The binder covers a patch on an archaeal protein of the ribosomal eL8/eL30/eS12/Gadd45 family, from a Candidatus Woesearchaeota archaeon. The patch runs from a short helix through a loop to the start of a strand, with a neighbouring turn at its edge.

Target sequence: MAKKKVSERAMQIRKLLVANKLVVGAERTVKALRNGKLSEIMVSATCADSTIERLDKYAKFSGVNVKKLRMPSDELGVVCKKPFAISVLGVLKGK

The starting design, a 64-residue minibinder: MTIAEWTAEVLRALANGDEDLYDIARELRREILRVLPEDGDGNEEDYSPEIRLGYAVFLYVIEQ

Here is the predicted structure of the unmutated complex.
């Protein structure tokens, strides 16, 4: 049941990765958010609440949505082809 | 076991058609996750060859 939905989200994330439209990691995402460079934020299912609160603080001022993914951080790392777990991804604004 | 030792175990399991291949590959992944901080700094060029090779081997196994 859920595997197809996870694959569709993974495909979306991989497309953004190939297009160089992703910012990886909580610290880099907060920095990009503060600089007005993001259109969207995604967090893993296992993302710490304190991290989500930090993102929400700035995201509300910028009008940026924070979406919670069903994937845990270790799976999100694999989707992004990173050896580390990923809790936060930022999506760069298009030009 | 170190990432290098787990990598060697995965490669041995691949060569021998070991039925425990995926379990061994998961142990490799677990060790990589243990030594790397979540949300890393994103500069993969600075990772040791041990980590880079281990993760490449892991990805190869899971994408078969």
């Amino acid at each position: 049941m859920a595997k197809k939905k996870v694959s569709e989200r993974a495909m979306q994330i991989r497309k953004l990765l190939v297009a160089n439209k992703l910012v990886v990691g909580a610290e880099r995402t907060v920095k990009a958010l503060r600089n007005g460079k993001l259109s969207e934020i995604m967090v893993s299912a296992t993302c710490a609440d304190s991290t989500i609160e930090r993102l929400d603080k700035y995201a509300k001022f910028s009008g940026v949505n924070v979406k919670k993914l069903r994937m845990p951080s270790d799976e999100l790392g694999v989707v992004c082809k990173k050896p580390f777990a990923i809790s936060v991804l930022g999506v760069l604004k298009g030009k | 076991m170190t990432i290098a030792e787990w990598t060697a175990e995965v490669l041995r399991a691949l060569a021998n058609g070991d039925e425990d291949l995926y379990d061994i590959a998961r142990e490799l992944r677990r060790e990589i996750l243990r030594v790397l901080p979540e949300d890393g700094d994103g500069n993969e060029e600075d990772y040791s060859p041990e980590i880079r090779l281990g993760y490449a081997v892991f990805l190869y196994v899971i994408e078969q």

On the target, Ser73, Asp74, Gly77 and Val78 lie in the helix, Lys81 to Ser87 form the loop, and Gly25 and Ala26 sit alongside. The binder meets them with its second and third helices and the loop between. Every structure here is predicted, and every outcome is computed from such a structure, not measured. Each mutant carries one replacement and is compared with the reference, the best design so far.

## Mutant 1: Glu38→Arg

Predicted affinity is much lower with Glu38→Arg. In the binder's loop, Glu38 hydrogen-bonds to the target's Ser73 and rests on Ala85 and Ser87. With arginine, the binder has no reliable modelled placement. A long, positive side chain may be hard to accommodate beside this lysine-bearing target loop. Glu38 stays.

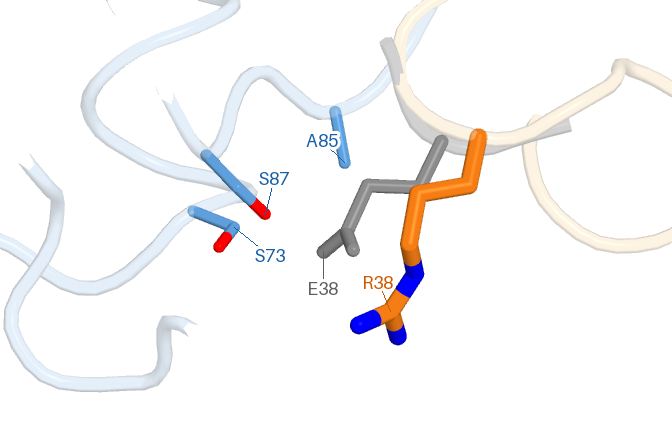
Glu38→Arg beside target Ser73, Ala85 and Ser87, with the old side chain in gray, the new one in orange and target residues in blue. In every panel, a dashed line is a polar contact in that particular model; a bond that most other predictions lack is treated as absent in the text.

## Mutant 2: Tyr55→Trp

Tyr55→Trp, in the binder's third helix, gives higher predicted affinity. Tyrosine lies against the target's Lys81, Lys82 and Pro83 and hydrogen-bonds to the Lys82 backbone. Tryptophan gives up that bond but keeps the packing and reaches Val78. Its broader ring probably covers more nonpolar surface, which includes the lysines' carbon chains. This mutant becomes the reference.

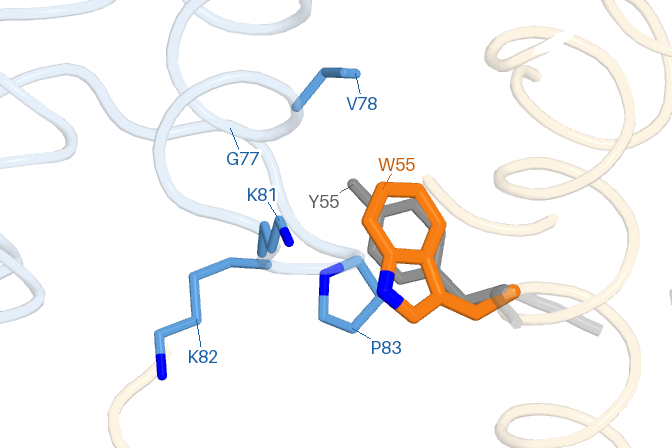
Tyr55→Trp with target Gly77, Val78, Lys81, Lys82 and Pro83.

## Mutant 3: Tyr47→Val

With Tyr47→Val, predicted affinity is far lower. The binder's Tyr47 lies on the target's Pro83, a favourable pairing of an aromatic ring with a proline. The valine mutant yields no trustworthy complex. Valine may be too short to reach the proline or to support the binder's loop, and it is not kept.

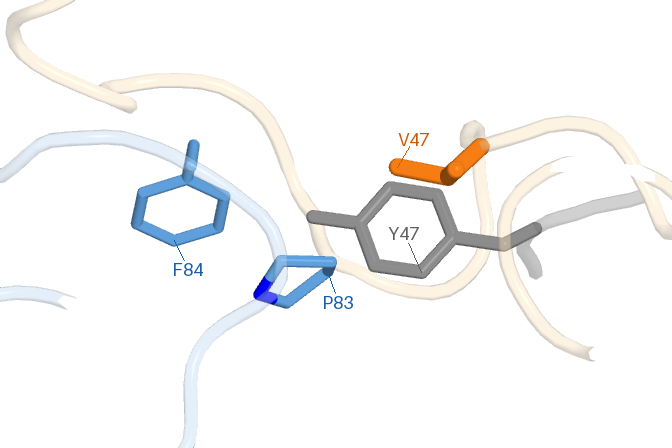
Tyr47→Val near target Pro83 and Phe84.

## Mutant 4: Ile32→Val

Shortening the side chain with Ile32→Val leaves predicted affinity lower. Both residues touch the target's Pro83 from the binder's second helix, but other contacts disappear: binder Leu36 with target Phe84, Trp55 with Val78, and the Asp41 backbone with Arg28. Isoleucine's extra carbon seems to help seat the surrounding interface, so Ile32 remains.

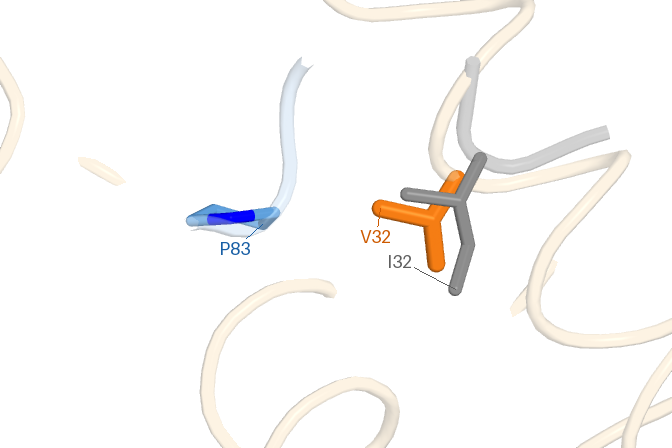
Ile32→Val against target Pro83.

## Mutant 5: Leu33→Lys

Leu33→Lys has much lower predicted affinity. From the second helix, leucine packs against the target's Phe84 and Ala85. Lysine leaves them for a salt bridge with the target's Asp74. The binder's Arg29 also gains a bridge to Asp74 and touches Val78, while its Tyr22 meets target Lys3. These additions apparently cannot repay the lost nonpolar packing, and the reference stands.

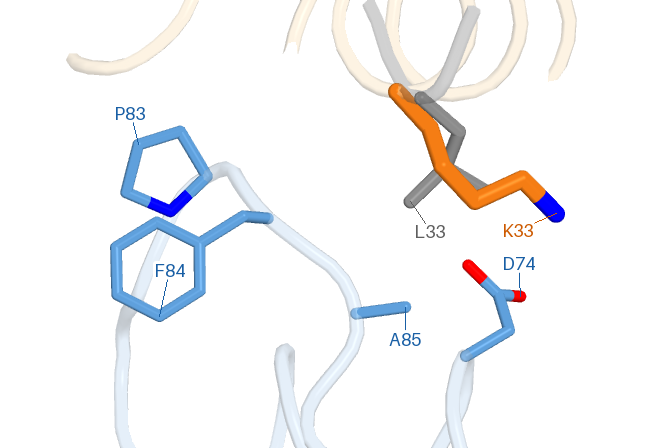
Leu33→Lys among target Asp74, Pro83, Phe84 and Ala85.

## Mutant 6: Glu38→Leu

Predicted affinity is higher for Glu38→Leu. Leucine cannot hydrogen-bond to the target's Ser73, but it keeps the contacts with Ala85 and Ser87 and adds Ile86. Elsewhere, binder Glu44 gains target Phe84, and binder Asp41 loses its bond to Arg28. Extra nonpolar contact may account for the gain. Leu38 is carried forward.

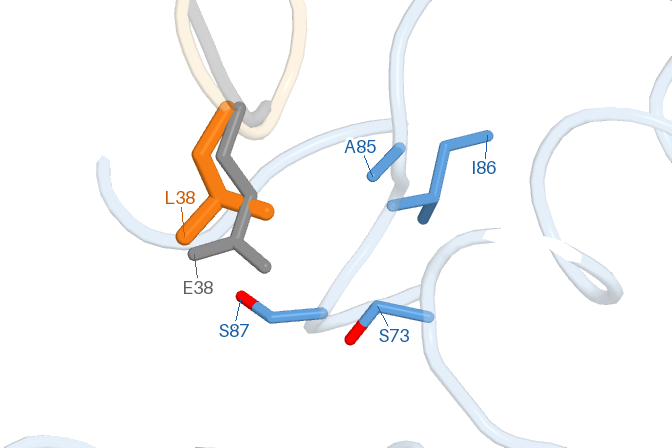
Glu38→Leu with target Ser73, Ala85, Ile86 and Ser87.

## Mutant 7: Leu33→Phe

Leu33→Phe brings higher predicted affinity. In the current reference, leucine touches the target's Asp74, Phe84 and Ala85. Phenylalanine adds Gly77, Val78 and Pro83, spanning helix and loop. Glycine has no side chain, which plausibly leaves room for a flat ring.

The neighbours shift too. Binder Arg29 and Phe58 reach target Val78, and Trp55 hydrogen-bonds to the Lys81 backbone. Arg29 loses its backbone partners at Asp74 and Pro83, and Leu36 leaves Phe84. The reference now carries Trp55, Leu38 and Phe33.

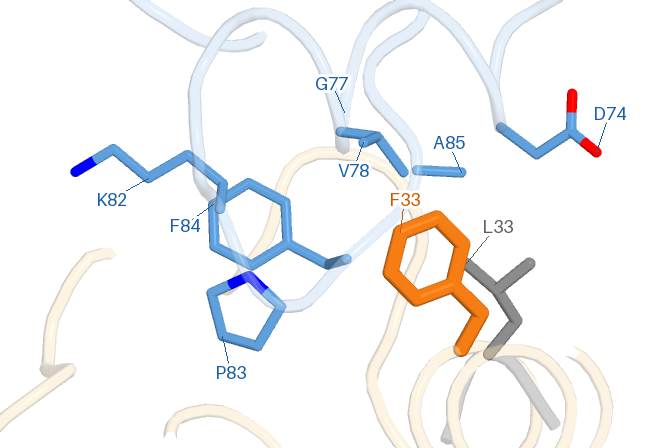
Leu33→Phe among target Asp74, Gly77, Val78 and Lys82 to Ala85.

## Mutant 8: Leu38→Glu

Reversing an earlier replacement with Leu38→Glu leaves predicted affinity about the same. Glutamate recovers the hydrogen bond to the target's Ser73 and gives up Ile86. With Phe33 present, these interactions appear interchangeable, so leucine's earlier advantage may be modest or dependent on its surroundings. Leu38 is retained.

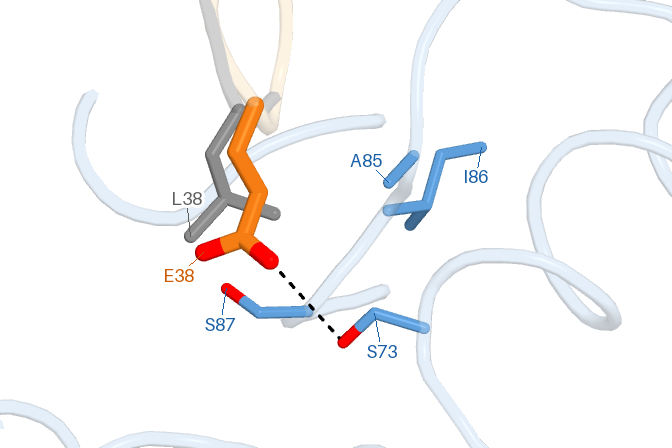
Leu38→Glu beside target Ser73, Ala85, Ile86 and Ser87.

## Mutant 9: Glu44→Gln

Glu44→Gln makes little difference to predicted affinity. The binder's loop loses its salt bridge to the target's Lys82, and glutamine finds no lasting partner, while binder Asp39 gains a hydrogen bond to the target's Val88 backbone. The bridge may be worth little because water competes for both charges. The reference is unchanged.

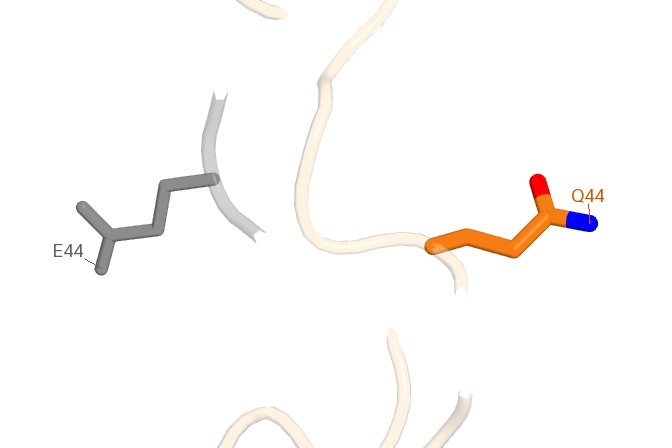
Glu44→Gln, with the old binder laid onto the new pose and no target residue near enough to draw.

## Mutant 10: Phe33→Met

Predicted affinity is lower with Phe33→Met. Methionine still touches the target's Asp74, Gly77, Pro83 and Phe84 but misses Val78 and Ala85, and binder Trp55 loses its bond to Lys81. A slender, flexible chain seems to fill this space less completely than a ring. Phe33 stays.

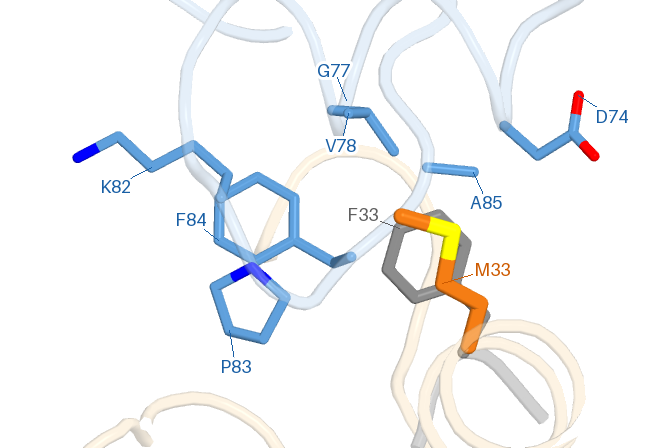
Phe33→Met with target Asp74, Gly77, Val78 and Lys82 to Ala85.

## Mutant 11: Arg29→Ile

For Arg29→Ile, in the second helix, predicted affinity is lower. Arginine forms a salt bridge with the target's Asp74 and lies against Val78. Isoleucine has no charge and only grazes Val78. Binder Phe33 also loses target Ala85, and Trp55 its bond to Lys81. Both reach and charge probably matter, and Arg29 is kept.

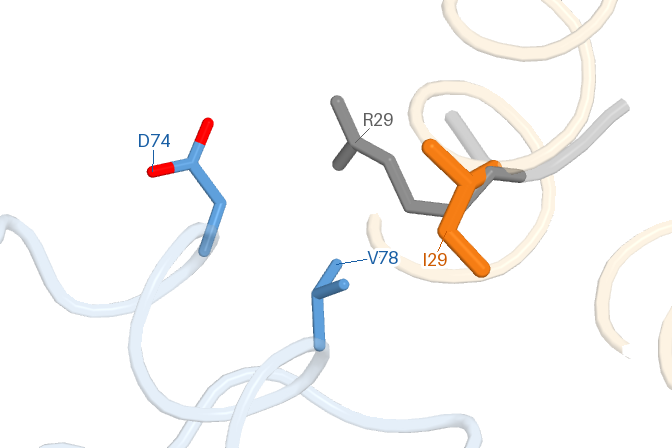
Arg29→Ile near target Asp74 and Val78.

## Mutant 12: Arg29→His

Arg29→His leaves predicted affinity far lower. Histidine, shorter and mostly neutral, keeps contact with the target's Val78 but forms no bridge to Asp74. Binder Phe33 loses Val78, and the Trp55 bond to Lys81 goes. The missing bridge is a likely cost, though the contacts do not clearly show why histidine fares worse than isoleucine. The reference holds.

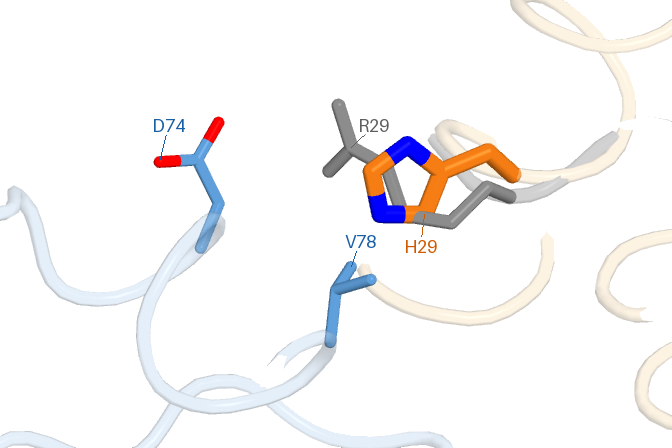
Arg29→His near target Asp74 and Val78.

## Mutant 13: Asp39→Ala

Much lower predicted affinity follows Asp39→Ala. In the binder's loop, aspartate sits against the target's Gly25 and Ser87, hydrogen-bonding to the backbones of Ala26 and Ser87 and to the Ser87 side chain. Its own backbone pairs with Ala85. With alanine, no dependable pose emerges, suggesting that the carboxylate anchors the loop. Asp39 remains.

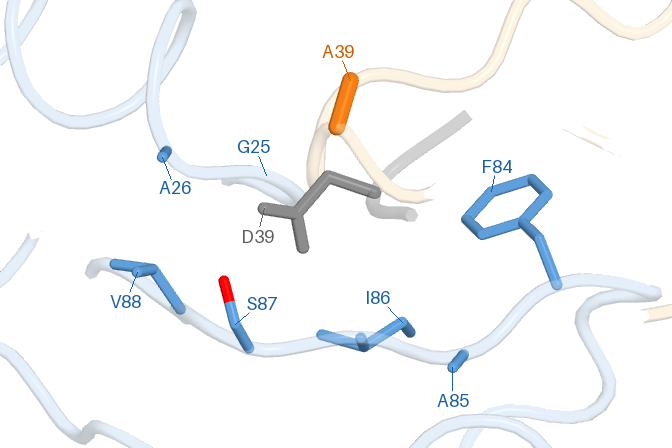
Asp39→Ala, with the mutant laid onto the earlier design's pose, near target Gly25, Ala26 and Phe84 to Val88.

## Mutant 14: Gly40→Asn

Predicted affinity is essentially unchanged by Gly40→Asn. Glycine scarcely meets the target's Phe84, whereas asparagine packs against it, as does binder Leu36. Binder Asp39 gains target Ile86 and trades its bond to Ala26 for one to Val88. The loop appears to adjust without net benefit, so Gly40 stays.

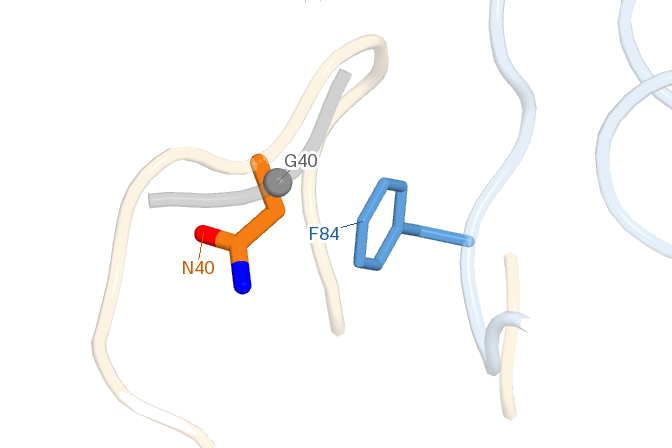
Gly40→Asn beside target Phe84.

## Mutant 15: Phe33→Trp

With the larger ring of Phe33→Trp, predicted affinity is much lower. Tryptophan keeps the target's Asp74, Phe84 and Ala85 but loses Gly77, Val78 and Pro83. It is probably too bulky to settle between the target's helix and loop, and it is not adopted.

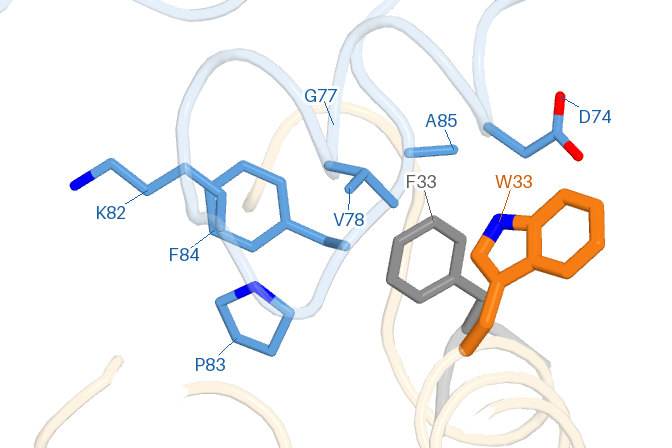
Phe33→Trp among target Asp74, Gly77, Val78 and Lys82 to Ala85.

## Mutant 16: Leu38→Ile

Leu38→Ile has about the same predicted affinity as the reference. Isoleucine touches the target's Ala85 but not Ile86 or Ser87, and binder Trp55 loses its bond to Lys81. Neither that bond nor the wider packing at position 38 therefore looks essential. Leu38 is kept.

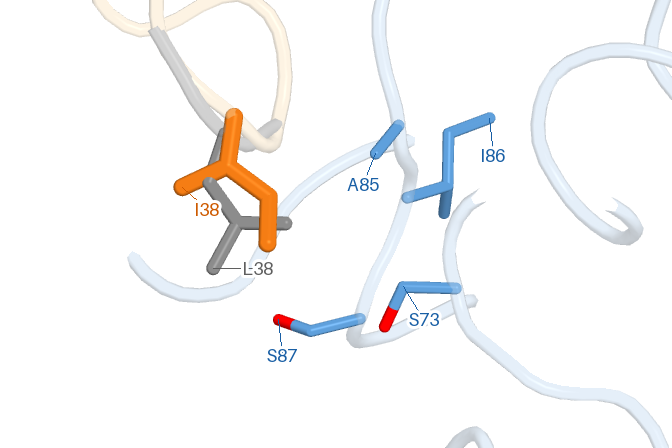
Leu38→Ile with target Ser73, Ala85, Ile86 and Ser87.

## Mutant 17: Phe58→Leu

Predicted affinity is far lower for Phe58→Leu, in the third helix. Phenylalanine rests on the target's Val78, while leucine makes no persistent contact with the target, and the bond from binder Trp55 to Lys81 disappears. The ring may both cover Val78 and brace nearby binder side chains. Phe58 remains.

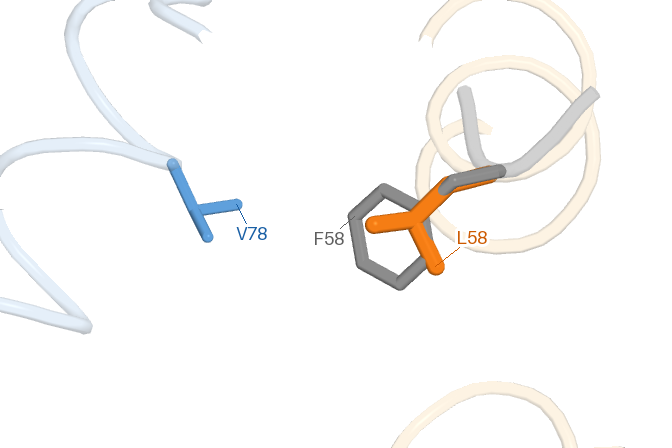
Phe58→Leu near target Val78.

## Mutant 18: Phe33→Thr

Phe33→Thr gives much lower predicted affinity. Threonine hydrogen-bonds to the target's Pro83 backbone and touches Ala85, but the rest of the ring's packing is gone. Binder Leu36 regains target Phe84, while Trp55 loses its bond to Lys81. A small polar residue likely leaves too much space empty, and the reference stands.

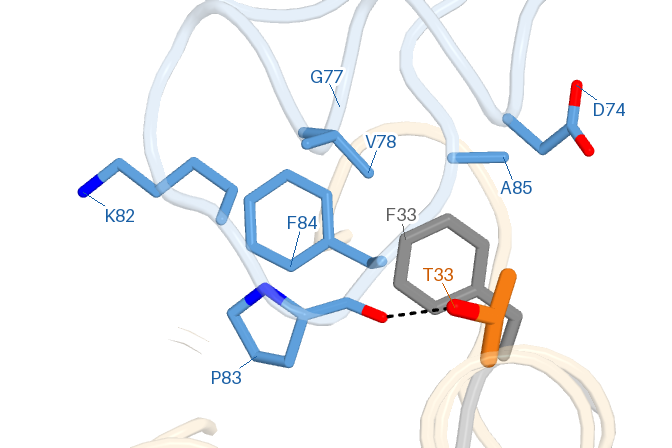
Phe33→Thr with target Asp74, Gly77, Val78 and Lys82 to Ala85.

## Mutant 19: Phe33→Gln

Predicted affinity comes out lower with Phe33→Gln. Glutamine hydrogen-bonds to the target's Asp74 backbone and packs on Asp74 and Phe84, but misses Gly77, Val78, Pro83 and Ala85. The bond from binder Trp55 to Lys81 is again absent. A polar contact seems a poor substitute for the ring's fit, so Phe33 stays.

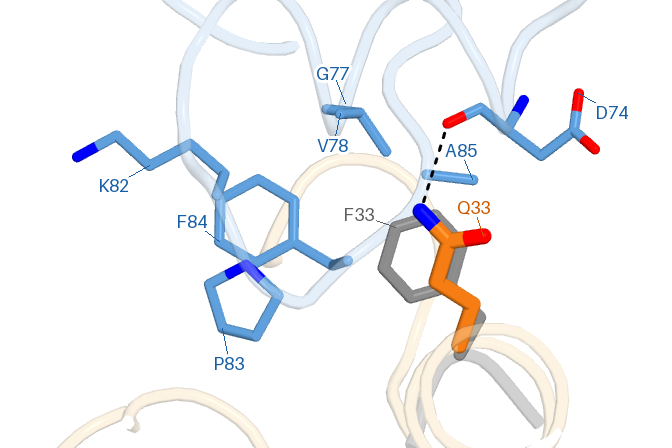
Phe33→Gln among target Asp74, Gly77, Val78 and Lys82 to Ala85.

## What the predictions favor

The best design overall is mutant 7, which combines Tyr55→Trp, Glu38→Leu and Leu33→Phe. Its predicted affinity is much higher than that of the starting design, and its interface is modelled with confidence.

Its sequence: MTIAEWTAEVLRALANGDEDLYDIARELRREIFRVLPLDGDGNEEDYSPEIRLGWAVFLYVIEQ

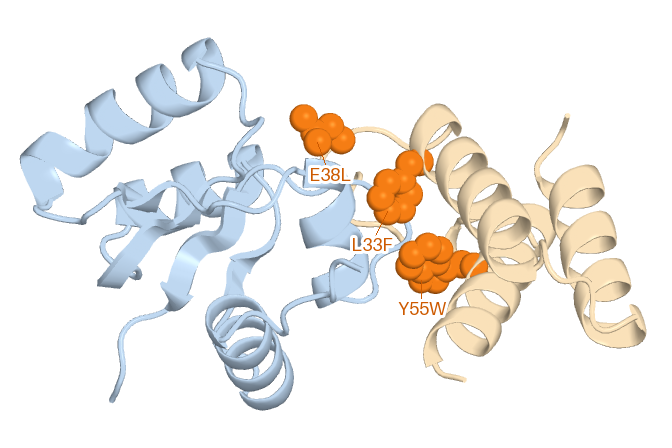
The whole final complex, with the target in pale blue, the binder in pale orange and the side chains that differ from the start as orange spheres.

The predictions favor close nonpolar coverage of the target's Gly77, Val78 and Pro83 to Ala85. At binder position 33, phenylalanine fits best, ahead of larger, smaller, more flexible or polar side chains. Around it, the preferred residues are Trp55 along the target's Lys81 to Pro83, Phe58 on Val78, and Tyr47 and Ile32 on Pro83.

Two charged binder residues also appear to carry the interface: Asp39, hydrogen-bonded around the target's Ala26 and Ser87, and Arg29, paired with Asp74. There is more freedom in the binder's loop, where position 38 accepts leucine, isoleucine or glutamate, position 40 glycine or asparagine, and position 44 glutamate or glutamine.

The predictions argue against arginine at binder position 38, against smaller side chains at 32, 47 and 58, and against removing the charge at 29 or 39. They also disfavor trading the packing at position 33 for a hydrogen bond or salt bridge.